Mutating a minibinder against a YokE-like PH domain-containing protein

Target: MKKKSKEQLRVEKYFEENNVVHDGNYIYAIKRERNLNALLMSGLLGLIFKTGVQPYYILFRDDEILFFKVGAFGGIKEFSSRVDVKDIKKIVLKKGWLNYKLILEIKVDNKVKKEIINFLKINGKAWWIQNRNNLVEGGYFDRLKEKVDSRNLIEG

Starting binder: EEEEELLIEILELALLVKHLFNSDDKETLKVVVKLIKERIDILKREAEDDDDEEYRRSRKDEVSIYALIANPIEQRLADQ

Predicted starting complex, target first:
Amino acid sequence: MKKKSKEQLRVEKYFEENNVVHDGNYIYAIKRERNLNALLMSGLLGLIFKTGVQPYYILFRDDEILFFKVGAFGGIKEFSSRVDVKDIKKIVLKKGWLNYKLILEIKVDNKVKKEIINFLKINGKAWWIQNRNNLVEGGYFDRLKEKVDSRNLIEG
Amino acid sequence: EEEEELLIEILELALLVKHLFNSDDKETLKVVVKLIKERIDILKREAEDDDDEEYRRSRKDEVSIYALIANPIEQRLADQ
Repeated sequence: MKKKSKEQLRVEKYFEENNVVHDGNYIYAIKRERNLNALLMSGLLGLIFKTGVQPYYILFRDDEILFFKVGAFGGIKEFSSRVDVKDIKKIVLKKGWLNYKLILEIKVDNKVKKEIINFLKINGKAWWIQNRNNLVEGGYFDRLKEKVDSRNLIEG
Repeated sequence: EEEEELLIEILELALLVKHLFNSDDKETLKVVVKLIKERIDILKREAEDDDDEEYRRSRKDEVSIYALIANPIEQRLADQ
């Protein structure tokens, strides 16, 4: 019987304690974060926020995608945000050198926001890689793209 | 531009590798290191085959960055 890693235990404990239902449908991924020009324009010279990338555990459901920030010591620090699938206007999954690149264009407050998410493509022993296989090889992203594309055809 | 995108992709790779360290996934780390080293070898050959000094320097800089990721992983894997 293989021993669960400390990281897996931390993540699953967070989900259990917060009643977050999951079934092989979450992965570790990196989302690009942009520094807000507002901080620079506000003149906060003594405060420098460097955000280029932020790690998440991302939970993919049929109607929503949930983002949980990774803590400094691993595990889940906090729930960050929810994306409603009905607000997704475009989805692209690209294969890179070592990674998949998931690009989402999401309608937020009458504007379209672009999110870029990277996660490993290579096989390995990290527990969430099987979840990635479930999602990618199981067709989750293909079905999501079909849902989004079909909605665009009907509405446009 | 292209240089900014490369730097972002390298940061993303570094975070993914850090996660693998934290998850004690030695087999995946070995695969990642192997792929990075293969990439380094390709970049070195490209630098040797081109007379353009700026192109060679760019390739050597990229090699150096990938080595900063791969070398600590290799050292840790060799230690245990």

The 80-residue binder began with its first helix across a target sheet, where nonpolar Tyr28, Ile30 and Leu120 lay near positively charged Arg32 and Lys101. Its second helix reached the target loops around Leu98 and Lys125, and its third touched Trp97. All structures and effects here were computed by comparing predicted interfaces, and none was measured.

Round 1. Changing histidine 19 to asparagine was predicted to be harmless. In the binder's first helix, His19 had rested against target Tyr28, Tyr57, Trp127 and Trp128, hydrogen bonding to the last. The variant could not be placed reliably, so how asparagine coped was unclear. The starting sequence remained the working design.

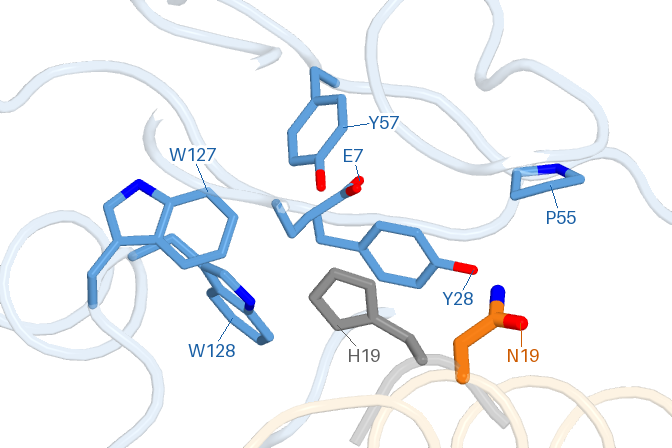
Histidine 19 (gray) to asparagine (orange), overlaid on the earlier pose, with target Tyr28, Tyr57 and Trp128 in blue. Only one of the repeated predictions is pictured each time, with dashes for its possible hydrogen bonds; some don't hold up in repeat predictions, and the text doesn't count them.

Round 2. With threonine 28 to valine and arginine 39 to leucine, predicted affinity fell. In the second helix, Thr28 had hydrogen bonded to the backbone of target Lys125, while Arg39 lay against Trp97. Valine lacks threonine's hydroxyl, but with paired mutations and an uncertain pose, neither could be blamed. Both were dropped.

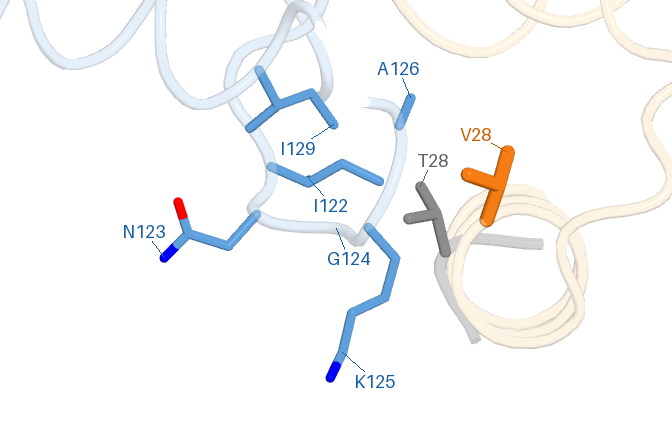
Threonine 28 to valine, overlaid on the earlier pose, near target Gly124 and Lys125.

Round 3. Mutating arginine 39 to histidine left predicted affinity about level. Histidine still touched target Trp97, suggesting that its ring could stand in for arginine's flat guanidinium group. Arg39 stayed.

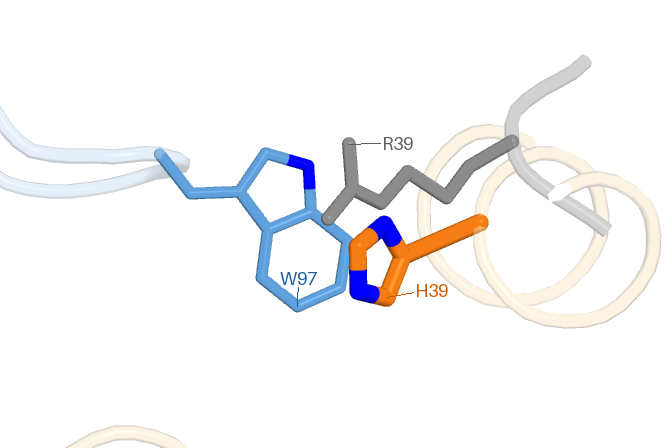
Arginine 39 to histidine beside target Trp97.

Round 4. The mutation of leucine 13 to aspartate was predicted to be harmful. Leu13, in the first helix, had sat against target Leu98. No dependable pose emerged, but a carboxylate probably suited that greasy neighbor poorly. Leucine was retained.

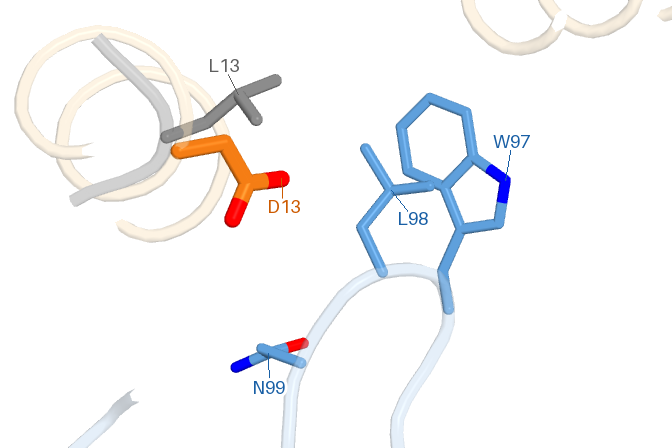
Leucine 13 to aspartate, overlaid on the earlier pose, near target Trp97, Leu98 and Asn99.

Round 5. Changing valine 32 to glutamine lowered predicted affinity and was not kept. Val32, in the second helix, had only grazed target Ile122. The variant's placement was uncertain, though a longer, polar side chain may have fitted badly in nonpolar surroundings.

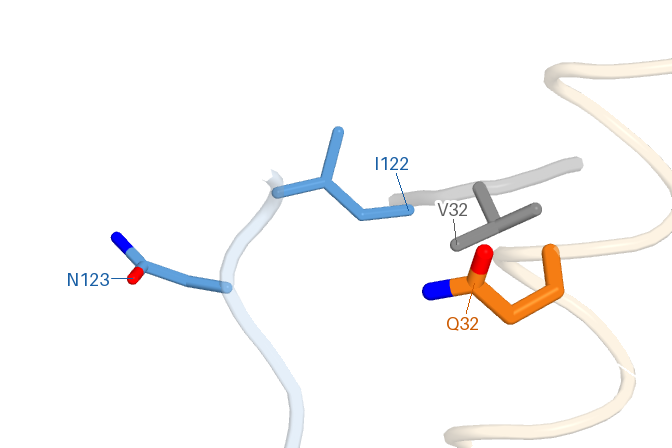
Valine 32 to glutamine near target Ile122 and Asn123.

Round 6. Mutating glutamate 3 to alanine was predicted to be helpful, and it entered the working design. Neither side chain consistently touched the target, although binder Val31 gained contact with target Ile122. Alanine might have steadied the acidic start of the first helix, but the contacts offered no direct explanation.

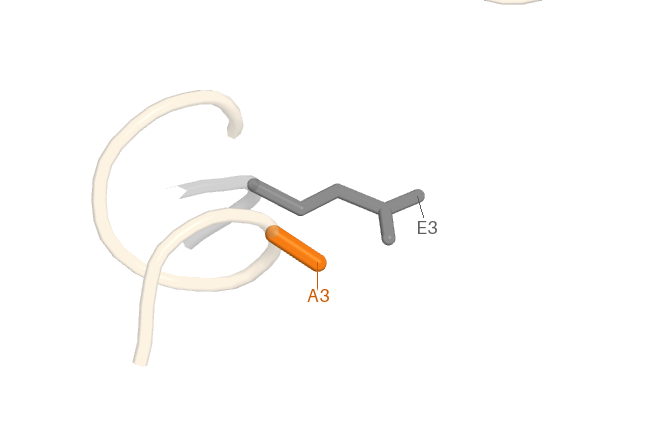
Glutamate 3 to alanine, with no target residue close enough to draw.

Round 7. Predicted affinity fell with arginine 39 to tyrosine, so arginine stayed. Its contact with target Trp97 gave way to an unreliable pose. Since histidine had been tolerated, having a ring was apparently not enough, and tyrosine's shape may have fitted less well.

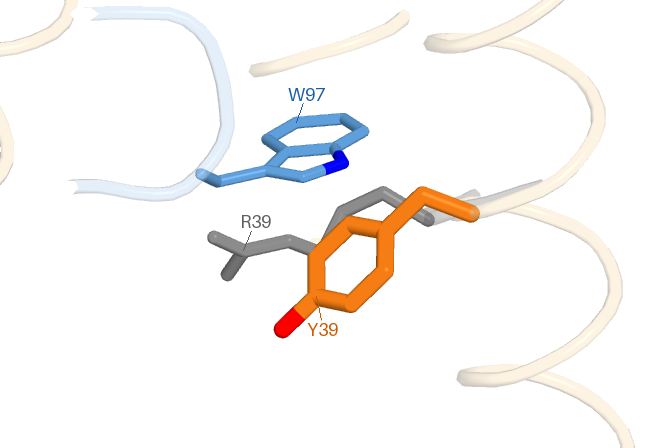
Arginine 39 to tyrosine beside target Trp97.

Round 8. Together, leucine 20 to serine and glutamate 27 to glutamine were predicted to be very harmful, and were discarded. Binder Leu20 had covered target Leu120, and Glu27 had leaned on target Lys125. Losing nonpolar bulk or a complementary charge could each have mattered, and the doubtful pose did not separate them.

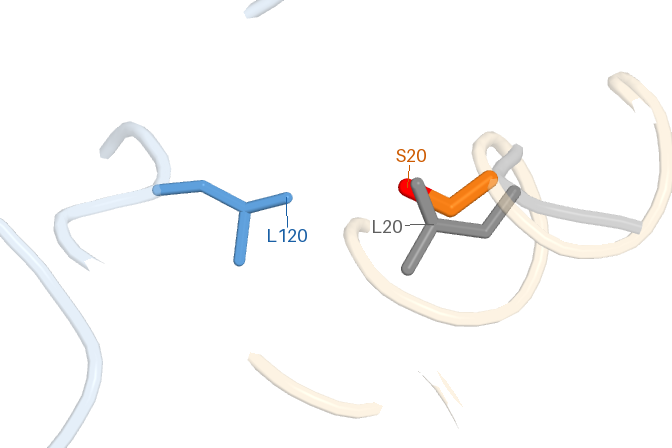
Leucine 20 to serine near target Leu120.

Round 9. With leucine 11 to lysine and alanine 14 to lysine, predicted affinity rose, and both were carried forward. Position 11 moved from target Phe49 to Val53, while position 14 made no lasting contact either way. Binder Ile8 left target Leu36 and Leu40 for Thr51. The lysines may also have offset the first helix's negative charge, but neither was tested alone.

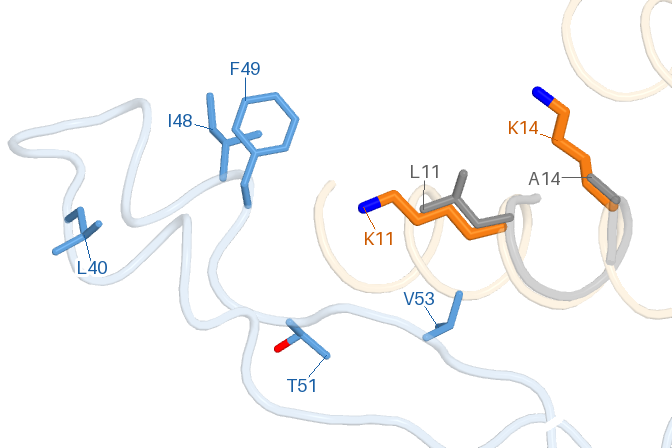
Leucine 11 to lysine and alanine 14 to lysine, with target Phe49, Thr51 and Val53.

Round 10. Changing leucine 16 to phenylalanine raised predicted affinity and was adopted. The ring kept leucine's contacts with target Tyr28, Ile30 and Leu120 and added Asn99, Asn118 and Phe119, so it probably filled this patch of sheet more completely. Binder Lys11 gained a hydrogen bond to the backbone of target Thr51, though Leu20 lost touch with Leu120.

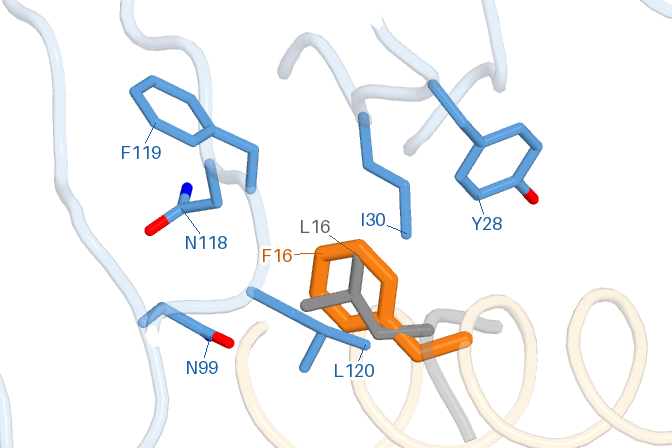
Leucine 16 to phenylalanine among target Tyr28, Ile30, Phe119 and Leu120.

Round 11. Combining glutamate 4 to lysine with tyrosine 66 to serine made predicted affinity fall sharply, and neither was kept. Glu4 had brushed target Leu47, Lys50 and Thr51, whereas lysine only skimmed Ile48. In the third helix, serine lost Tyr66's contact with target Trp97. Repulsion near Lys50, the missing ring, or both could have been responsible.

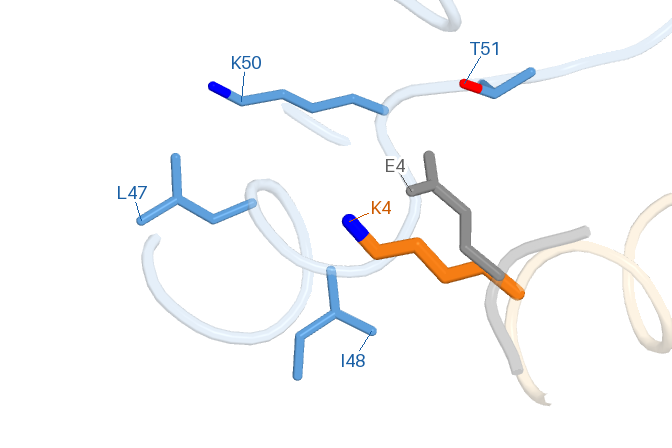
Glutamate 4 to lysine near target Leu47, Ile48, Lys50 and Thr51.

Round 12. The pairing of isoleucine 8 to glutamine and leucine 13 to isoleucine was predicted to be harmless. Gln8 still met target Arg32 and Thr51, now hydrogen bonding to Arg32. Ile13 pressed on target Trp97 and Leu98, where leucine by then had only a faint contact with Leu98. Losses elsewhere, including binder Leu35 against Leu98, may have cancelled these gains. The working design was unchanged.

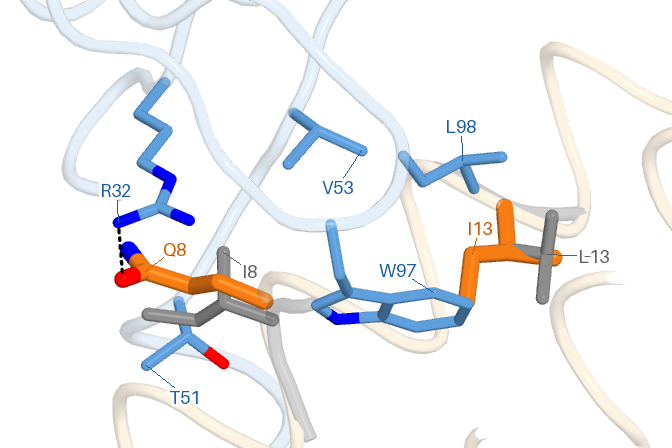
Isoleucine 8 to glutamine and leucine 13 to isoleucine, with target Arg32, Thr51, Trp97 and Leu98.

Round 13. Shortening glutamate 9 to aspartate made little difference to predicted affinity, and Glu9 stayed. Aspartate formed a salt bridge with target Arg32, which glutamate had hardly reached. That arginine already had acidic partners on the first helix, so another perhaps added little.

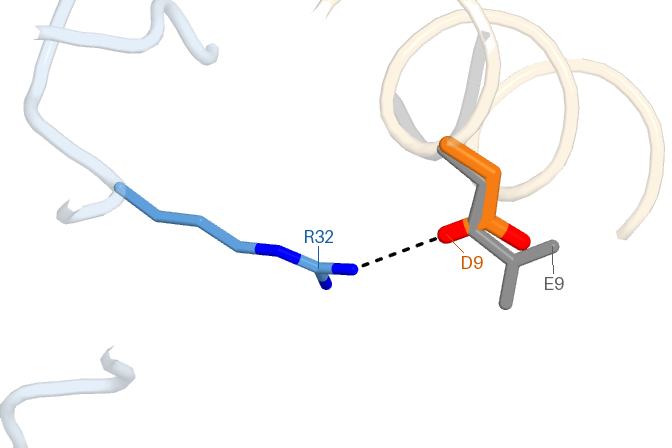
Glutamate 9 to aspartate beside target Arg32.

Round 14. Mutating histidine 19 to lysine was predicted to be helpful, and it joined the working design. His19 by then touched only target Tyr28. Lysine kept that contact, lay along Trp128, hydrogen bonded to Tyr57 and formed a salt bridge with Glu7. Its long chain and charged tip seemed suited to an aromatic patch with an acid beyond, a reach asparagine lacked. Binder Ser23 also gained hydrogen bonds to target Glu7 and Trp128.

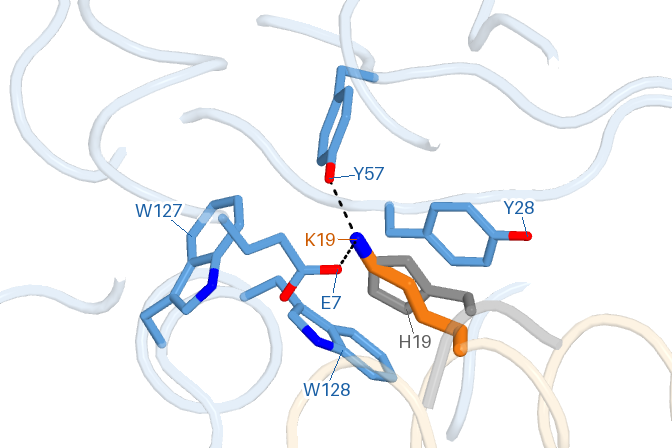
Histidine 19 to lysine among target Glu7, Tyr28, Tyr57 and Trp128.

Round 15. Changing leucine 13 to histidine lowered predicted affinity, so leucine remained. Histidine replaced a glancing contact with target Leu98 by firmer ones with Trp97 and Leu98, plus a hydrogen bond to Asn99, while binder Thr28 left target Ile122. Those gains did not explain the result. As with aspartate, partly burying a polar group may have been costly.

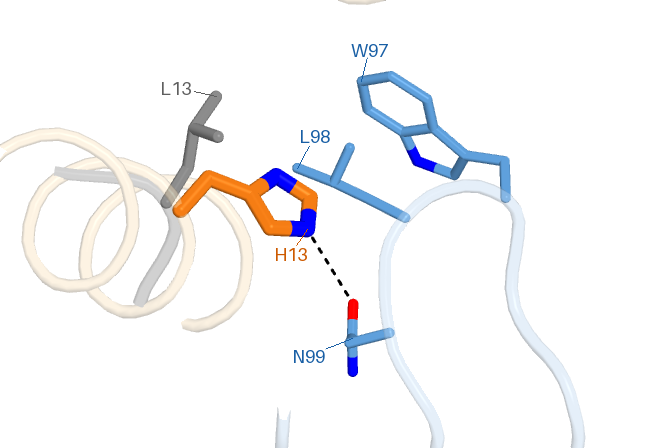
Leucine 13 to histidine near target Trp97, Leu98 and Asn99.

Round 16. With isoleucine 8 to phenylalanine and valine 32 to isoleucine, predicted affinity rose, and both were kept. Phe8 held on to target Arg32 and Thr51 and added Val53, plausibly through its broader face. Ile32 only grazed target Leu120 and Ile122. Binder Glu4 gained salt bridges to target Arg34 and Lys50. Neither mutation could be credited separately.

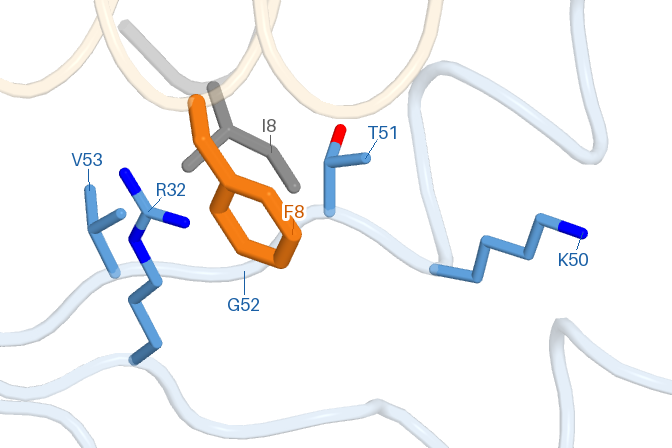
Isoleucine 8 to phenylalanine near target Arg32, Thr51 and Val53.

That left the best design, with Ala3, Phe8, Lys11, Lys14, Phe16, Lys19 and Ile32. Its interface was modelled with confidence, and its predicted affinity was far above the starting binder's.

Final binder: EEAEELLFEIKELKLFVKKLFNSDDKETLKVIVKLIKERIDILKREAEDDDDEEYRRSRKDEVSIYALIANPIEQRLADQ

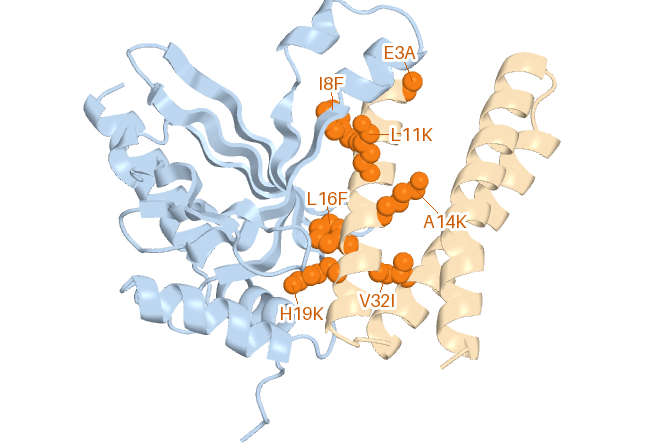
The final complex, with the target pale blue, the binder pale orange and mutated side chains as orange spheres.

The predictions favored a first helix that carried most of the interface. The clearest single gains there were an aromatic ring at binder position 16, over target Tyr28, Ile30 and Leu120, and a long cation at 19, reaching target Glu7. Binder Glu4, Glu5 and Glu12 matched the target's basic residues. Phe8 and Lys11 engaged the strand around target Thr51, though each arrived with a second mutation.

The models also favored nonpolar side chains at binder positions 13 and 32, and arginine or histidine at 39 against target Trp97. They argued against aspartate or histidine at 13, glutamine at 32 and tyrosine at 39. Binder Glu4, Leu20, Glu27, Thr28 and Tyr66 looked safest left alone, although that evidence came only from paired mutations. An added salt bridge or hydrogen bond did not by itself ensure higher predicted affinity.